# Design review: a minibinder for a Paraburkholderia NTF2 family protein

The target is a nuclear transport factor 2 (NTF2) family protein from Paraburkholderia.

Target sequence: MSLPENGSVEFALTLLLNRFFVYLDDRKYDELIRLFAANGVWHRQGVTLEGPAKILDALQARPADLTTRHLLTNVVPVVESADSVQAVMYITVFADNGPQQPSPLPMALPLQVGVYRARFVLIDEWRIAELRGDPTFRRADR

Starting binder sequence: MKFLSLEEFKELRKKNPEEAMKLVEEAYEATKNSPDRPVVNDDFSPPEDLWEILKLAVKLERR

Modelled complex:
């Protein structure tokens, strides 16, 4: 079965983004960094992480007792060319200290809700070229 | 003392991200058993959540 055309691009990029946030939440960082182009960048925590190796190093510093769920919604892609697409999306983040097992963590309000922006380039397959998230709301329970 | 204002931390994070991250790692260690440790999820661009952990670490040193 051949890949679909324009609807396939929107679907493929949405799936890529869903994978990205699942890998982040599941600490599957080796899979996560393969989603980036070799020169891809992630603007995170006040710096620009240039390339998969820098991204991996940064993610390995995430606290071991942090549990996160990044819920992806409202993905709006904008095609720039045959091999370049940008997307805006909303991310709702639940986060708490402590492991999820053996029982669920207590339910709380989302820690953050914000806007992510991504740029994708087509090489052999779609890769993240640039990624940035900016919070709109932050829970004040520190 | 390693206390930095939010603006000083932002500047350090840009100019010497390795030193800034070393401070954050020390703060994670110093606060790991504190019941007051904030929930930090800093996968967004601004670094404010990292700064909150530093602020708690300094407070704990003062006791």
């Amino acid at each position: 079965m051949s890949l679909p055309e324009n609807g396939s691009v929107e679907f493929a990029l949405t799936l890529l983004l869903n994978r990205f946030f699942v890998y982040l939440d599941d600490r599957k960082y080796d899979e996560l960094i393969r989603l980036f182009a070799a020169n891809g960048v992630w603007h995170r925590q006040g710096v620009t992480l240039e390339g998969p190796a820098k991204i991996l190093d940064a993610l390995q510093a995430r606290p071991a007792d942090l549990t996160t769920r990044h819920l992806l919604t409202n993905v709006v892609p904008v095609v720039e060319s045959a091999d370049s697409v940008q997307a805006v999306m909303y991310i709702t983040v639940f986060a708490d200290n402590g492991p999820q097992q053996p029982s669920p963590l207590p339910m709380a309000l989302p820690l953050q809700v914000g806007v992510y922006r991504a740029r994708f380039v087509l090489i052999d397959e779609w890769r993240i070229a640039e990624l940035r998230g900016d919070p709109t709301f932050r829970r004040a329970d520190r | 003392m390693k206390f930095l204002s939010l603006e000083e931390f932002k500047e350090l994070r840009k100019k010497n991200p390795e030193e800034a991250m070393k401070l954050v790692e020390e703060a994670y260690e110093a606060t790991k058993n504190s019941p007051d440790r904030p929930v930090v999820n800093d996968d967004f661009s601004p670094p404010e959540d990292l700064w909150e952990i530093l602020k708690l670490a300094v407070k704990l040193e003062r006791r």

All structures and outcomes here are computed predictions, not measurements.

## 1. Position 46

The candidate changes P to V at position 46 of the starting binder, which serves as the template until a better design replaces it. Frankly, the prediction looks like a large step backward.

In the template, P46 sits in a loop and rests against target P135. With valine, the binder cannot be placed reliably. Proline restricts the backbone in a way that valine cannot, so the replacement may cost the loop its shape.

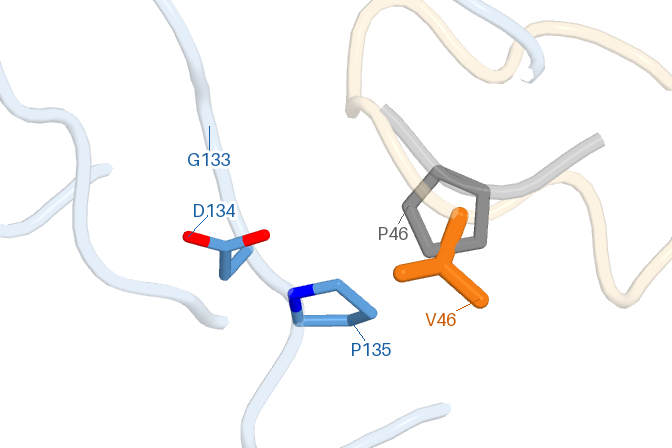
P to V at binder position 46, with the old side chain in gray, the new one in orange and target G133, D134 and P135 in blue. Dashes in these pictures mark polar contacts in a single prediction; the text follows the consensus of the predictions, so the two can differ.

## 2. Positions 45 and 52

The replacements are S to T at position 45 and E to A at position 52. The complex is predicted to hold less tightly than the template's, so neither is kept.

Binder S45, in the loop, forms backbone hydrogen bonds with target Q45, G46 and G133 and also bonds to R132. Binder E52, in helix 3, has no consistent partner. Threonine's extra methyl group may crowd the loop, but the candidate's placement is uncertain and the replacements cannot be judged separately.

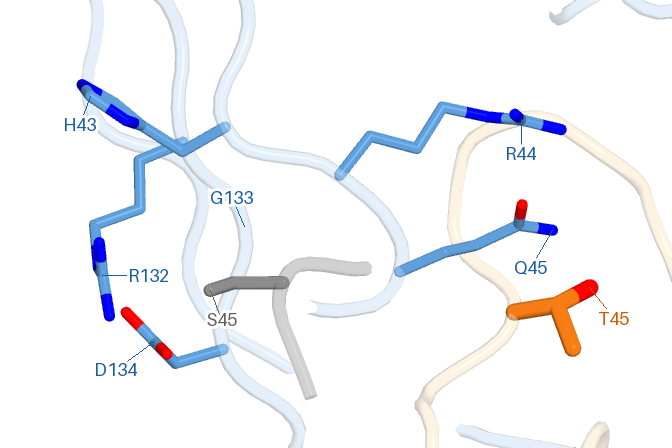
S to T at binder position 45, overlaid on the template's pose near target Q45, R132 and G133.

## 3. Position 38

Once P to G at position 38 is introduced, binding is expected to fall far below the template's.

This loop proline only grazes target N97 and R142, yet the glycine candidate has no dependable pose. Direct contacts do not explain so large a loss. Glycine's flexibility may unsettle the neighboring interface residues.

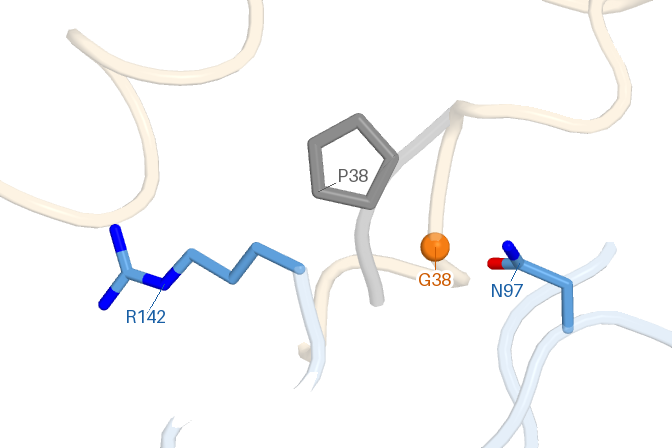
P to G at binder position 38, overlaid on the template's pose near target N97 and R142.

## 4. Position 42

With D to W at position 42 in place, the binder is predicted to outbind the template. This candidate becomes the new template.

Binder D42 lies against target Q45 and makes a backbone hydrogen bond with it. Tryptophan keeps that bond and reaches target R62 and P63, whose aliphatic portions probably suit a broad aromatic ring. Nearby contacts also shift. Binder R13 leaves target G46 and V47, while P17, E18 and M21 of binder helix 2 settle against target G46, V47 and Q45, respectively.

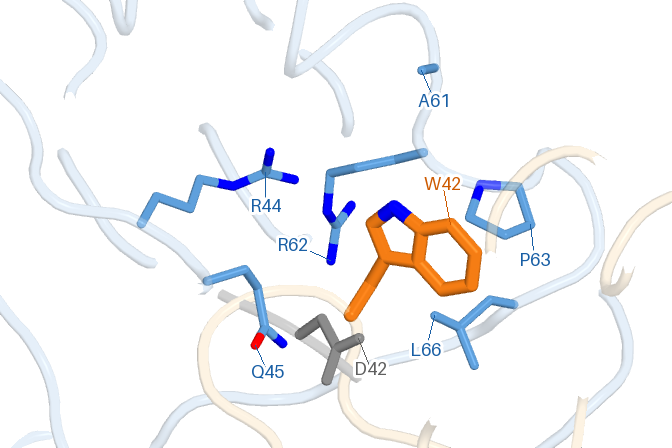
D to W at binder position 42, with target Q45, R62 and P63.

## 5. Positions 43 and 50

This candidate combines D to Q at position 43 with L to I at position 50. In the model, it looks like a major setback, and the template stays.

Binder D43 extends from the loop to touch target L24 and form salt bridges with R44 and R62. Binder L50, in helix 3, only brushes target Q45. No reliable pose emerges for the candidate. Removing the negative charge beside the arginines is the likelier cause, although it is not tested alone.

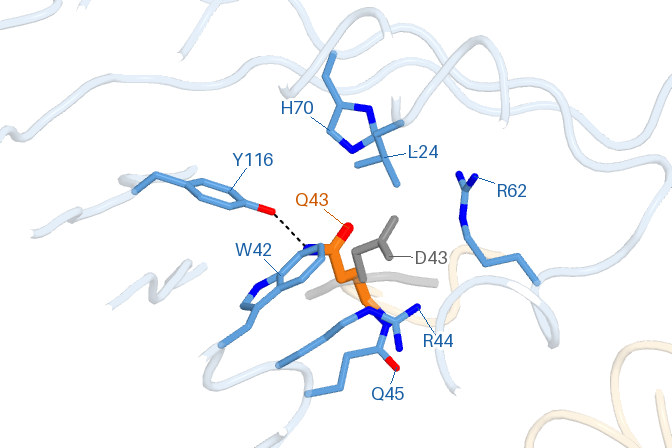
D to Q at binder position 43, with target L24, R44, R62 and Y116.

## 6. Positions 28 and 50

The replacements are Y to L at position 28 and L to F at position 50. The modelled complex holds far less tightly than the template's, and both are dropped.

Binder Y28, in helix 2, lies on target P63 and hydrogen bonds to N97. Leucine keeps only the P63 contact, while binder F50 meets target Q45 more fully than L50 does. Binder P17, E18 and M21 lose their hold on target Q45 through V47. That suggests a displaced helix 2, which either replacement could cause.

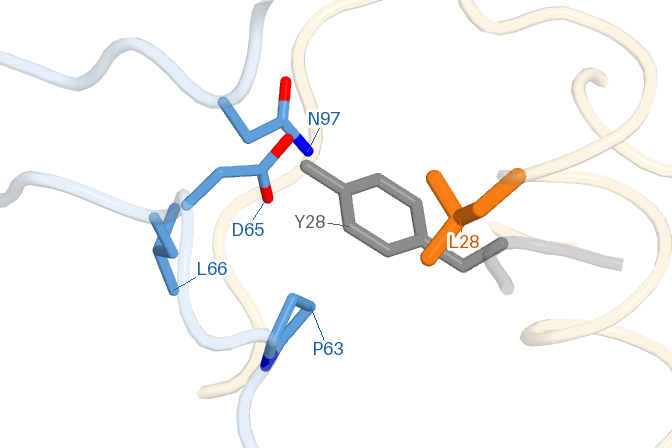
Y to L at binder position 28, with target P63, D65, L66 and N97.

## 7. Position 46

When P to V at position 46 is applied to the template carrying W42, binding is expected to decrease sharply.

Binder P46 still rests on target P135, and valine again leaves the binder without a trustworthy placement. The packing added by binder W42 apparently cannot make up for the proline.

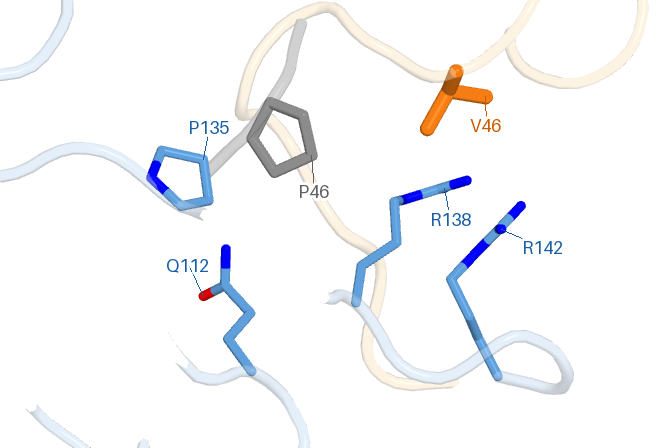
P to V at binder position 46, overlaid on the template's pose near target Q112, P135 and R138.

## 8. Position 28

With Y to W at position 28, the binder appears to roughly match the template in predicted binding. Y28 is retained.

Tryptophan keeps the contact with target P63, lies against N97 and hydrogen bonds to D65 in place of N97. Meanwhile, binder R37 and P38 lose backbone hydrogen bonds with target N97, and binder M21 leaves target Q45. The larger ring seems to fit, with gains and losses that may cancel.

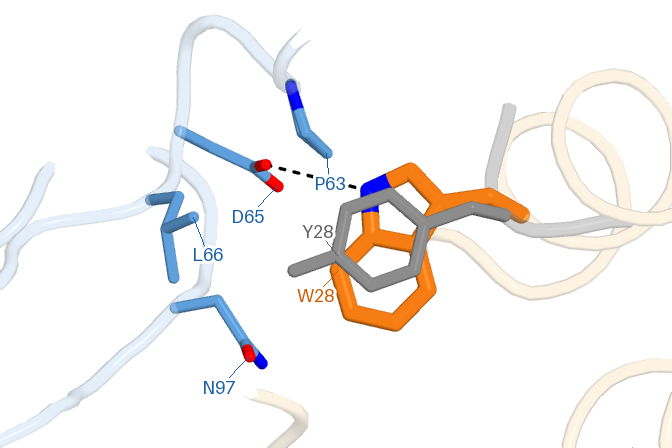
Y to W at binder position 28, with target P63, D65 and N97.

## 9. Positions 25 and 37

This candidate pairs E to W at position 25 with R to E at position 37. Honestly, its predicted binding looks much worse, and neither replacement is carried forward.

Binder E25, in helix 2, hardly reaches target A61. Binder R37, in the loop, forms a salt bridge with target D65 and a backbone hydrogen bond with N97. The candidate cannot be positioned with confidence. Putting an acid opposite target D65 plausibly turns attraction into repulsion, though the bulky tryptophan may contribute.

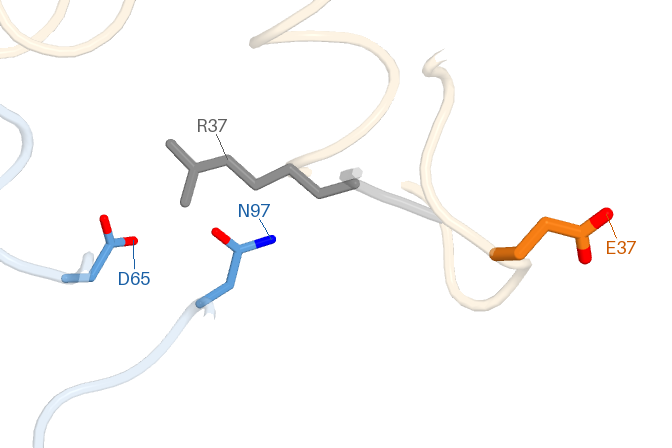
R to E at binder position 37, overlaid on the template's pose near target D65 and N97.

## 10. Positions 41 and 45

The replacements, both in the loop, are N to D at position 41 and S to P at position 45. The complex is predicted to hold more tightly, and both enter the template.

Binder N41 contacts target Q45 and Q112. Aspartate keeps a hydrogen bond to target Q112, adds one to H70 and sits against H70 and V93. Binder S45 has only glancing contacts in the outgoing template, whereas proline rests on target Q45. Elsewhere, binder W42 gains a backbone hydrogen bond with target R44, and binder E48 reaches target R138.

A carboxylate is a good partner for histidine, and proline may stiffen the loop. Either or both could account for the gain.

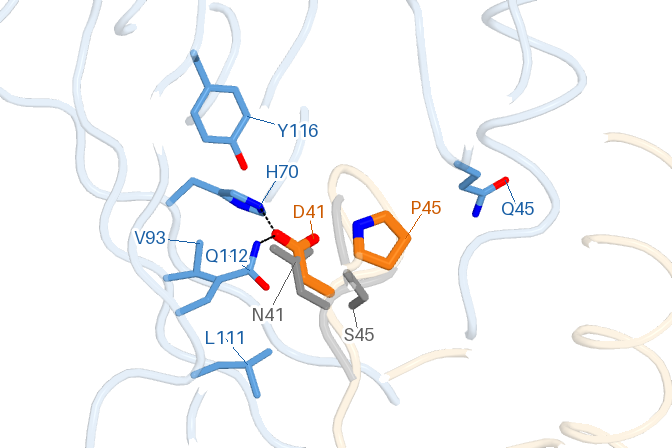
N to D at binder position 41 and S to P at position 45, with target Q45, H70, V93 and Q112.

## 11. Position 25

Once E to Y at position 25 is included, binding is expected to increase. The candidate becomes the template.

Where glutamate only skims target A61, tyrosine lies against it and hydrogen bonds to Q45. Its ring and hydroxyl seem to give helix 2 both nonpolar contact and a polar attachment. Binder F44 also gains contact with target I91 and V93, so part of the benefit may arise in the loop.

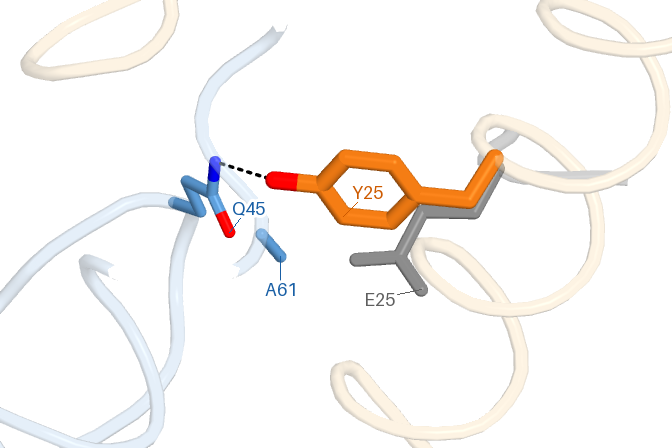
E to Y at binder position 25, with target Q45 and A61.

## 12. Positions 13 and 41

With R to H at position 13 and D to V at position 41, the binder is predicted to fall far short of the template. Neither is kept.

Binder R13, in helix 1, has little contact with the target, and histidine adds a hydrogen bond to the backbone of target Q45. Valine touches target V93, L111 and Q112 but cannot reproduce aspartate's bond to H70. Binder W42 also loses its backbone bond with target R44. These polar losses may outweigh the added packing, but neither replacement is isolated.

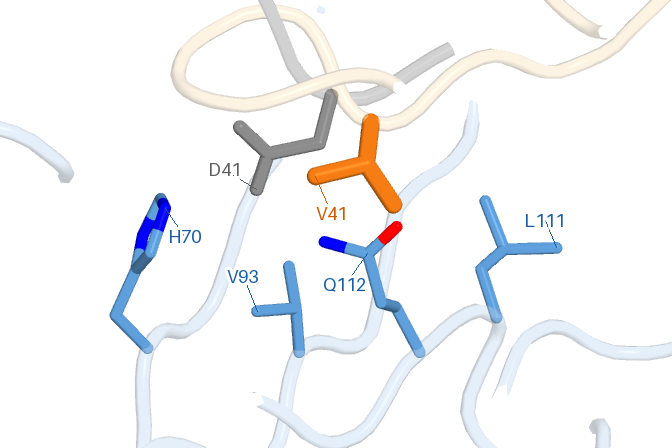
D to V at binder position 41, with target H70, V93, L111 and Q112.

## 13. Position 46

The candidate makes the replacement P to V at position 46 in the current template. The prediction, frankly, looks like a long step backward.

Binder P46 now lies against target Q112, P135 and R138, while valine makes no lasting contact. Binder V39, D41 and D43 lose some packing too. Similar outcomes across different templates suggest that this proline both fits the surface and organizes the loop.

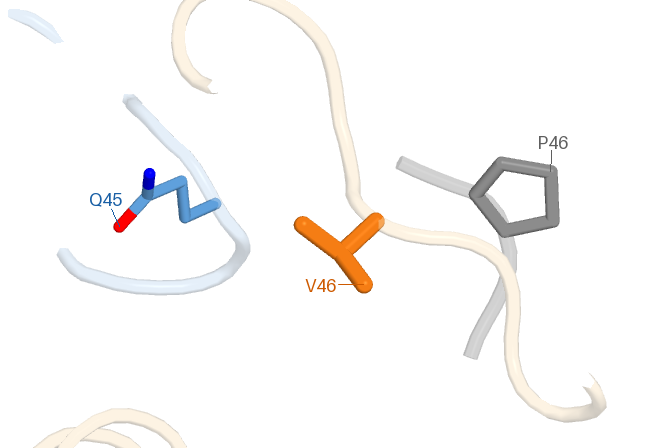
P to V at binder position 46 near target Q45, with the template overlaid on the candidate's pose.

## 14. Position 39

The replacement is V to A at position 39. The modelled complex holds less tightly than the template's, so V39 stays.

This loop valine covers target A95, D96 and L111. Alanine keeps A95 and a backbone hydrogen bond with target R142, and adds one with N97, but no longer reaches D96 or L111. The patch probably needs valine's extra nonpolar bulk.

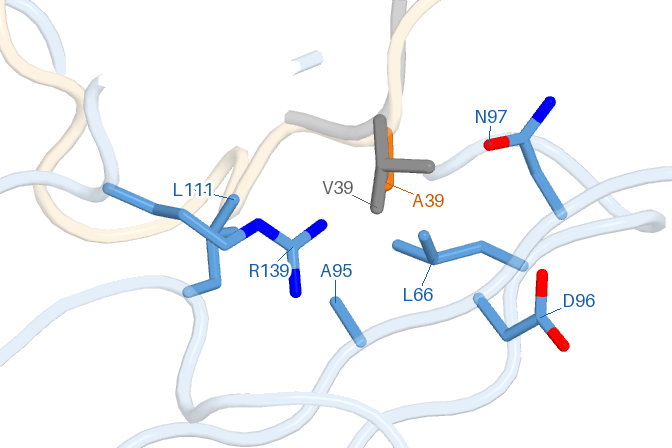
V to A at binder position 39, with target A95, D96, N97 and L111.

## 15. Positions 28 and 44

Once Y to W at position 28 and F to M at position 44 are combined, binding is expected to drop steeply. The template stays.

Binder Y28 touches target P63, while binder F44 nestles among target I91, V93, Q112, G114, Y116 and G133 through P135. The candidate has no convincing pose. Because W28 alone is about neutral in an earlier template, suspicion falls on methionine, whose flexible chain may fill this pocket less well than a flat ring.

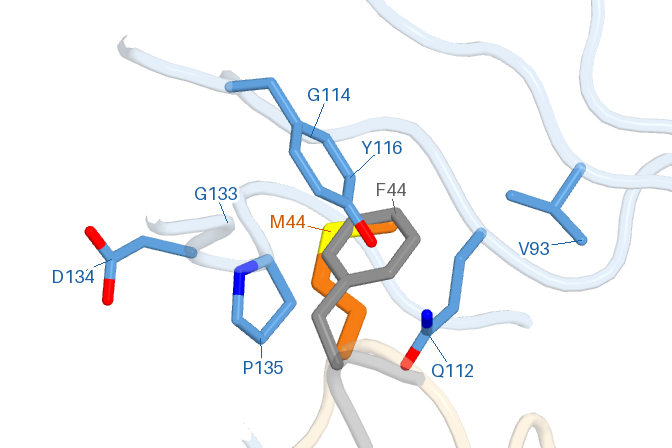
F to M at binder position 44, with target V93, Q112, G114, Y116 and P135.

## 16. Positions 43 and 48

With D to A at position 43 and E to F at position 48, the binder is predicted to underperform the template by a wide margin. Neither is carried forward.

Alanine keeps the backbone hydrogen bond with target Y116 but gives up the salt bridges to R44 and R62. In helix 3, phenylalanine only grazes target R138, against which glutamate rests. Binder Y25 also loses its bond to target Q45. As in candidate 5, the missing charge at position 43 is the likely cause, though both candidates carry a second replacement.

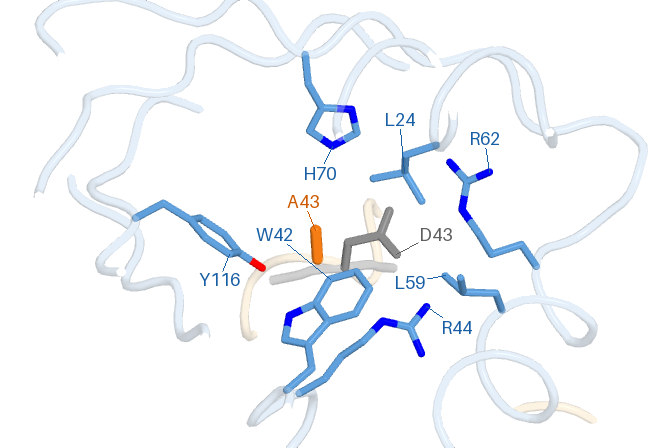
D to A at binder position 43, with target W42, R44, R62 and Y116.

## The best design and what the target favors

Candidate 11 is the best design, with a confidently modelled interface and far better predicted binding than the starting binder. It carries E to Y at position 25, N to D at position 41, D to W at position 42 and S to P at position 45.

Final binder sequence: MKFLSLEEFKELRKKNPEEAMKLVYEAYEATKNSPDRPVVDWDFPPPEDLWEILKLAVKLERR

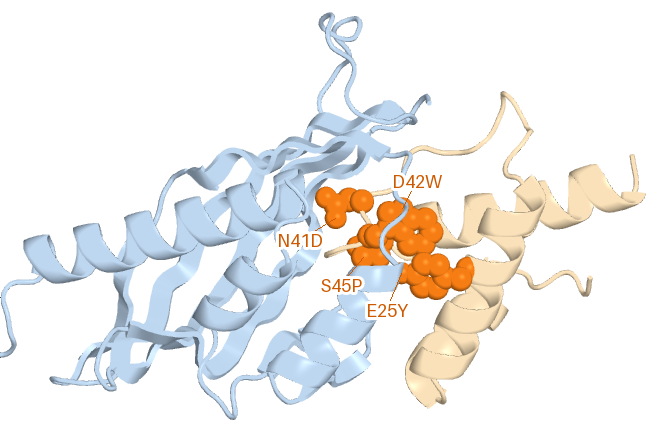
The final complex, with the target in pale blue, the binder in pale orange and side chains that differ from the start as orange spheres.

The predictions favor an interface carried by the binder loop from positions 37 to 46. Single replacements give the clearest support: valine at 39 for target A95, D96 and L111, tryptophan at 42 beside target P63, and proline at 38 and 46, probably to hold the loop's shape. On helix 2, they favor tyrosine at 25 for target Q45 and A61, and accept either tyrosine or tryptophan at 28.

Paired replacements give less certain support for the rest. They point to arginine at 37 opposite target D65, aspartate at 43 for target R44 and R62, and phenylalanine at 44 in the pocket around target V93 and Y116. Aspartate at 41, facing target H70, is favored together with proline at 45.

The predictions argue against loosening the loop at its prolines, shrinking binder V39, removing the ring of F44, or neutralizing or reversing the charges at binder positions 37, 41 and 43.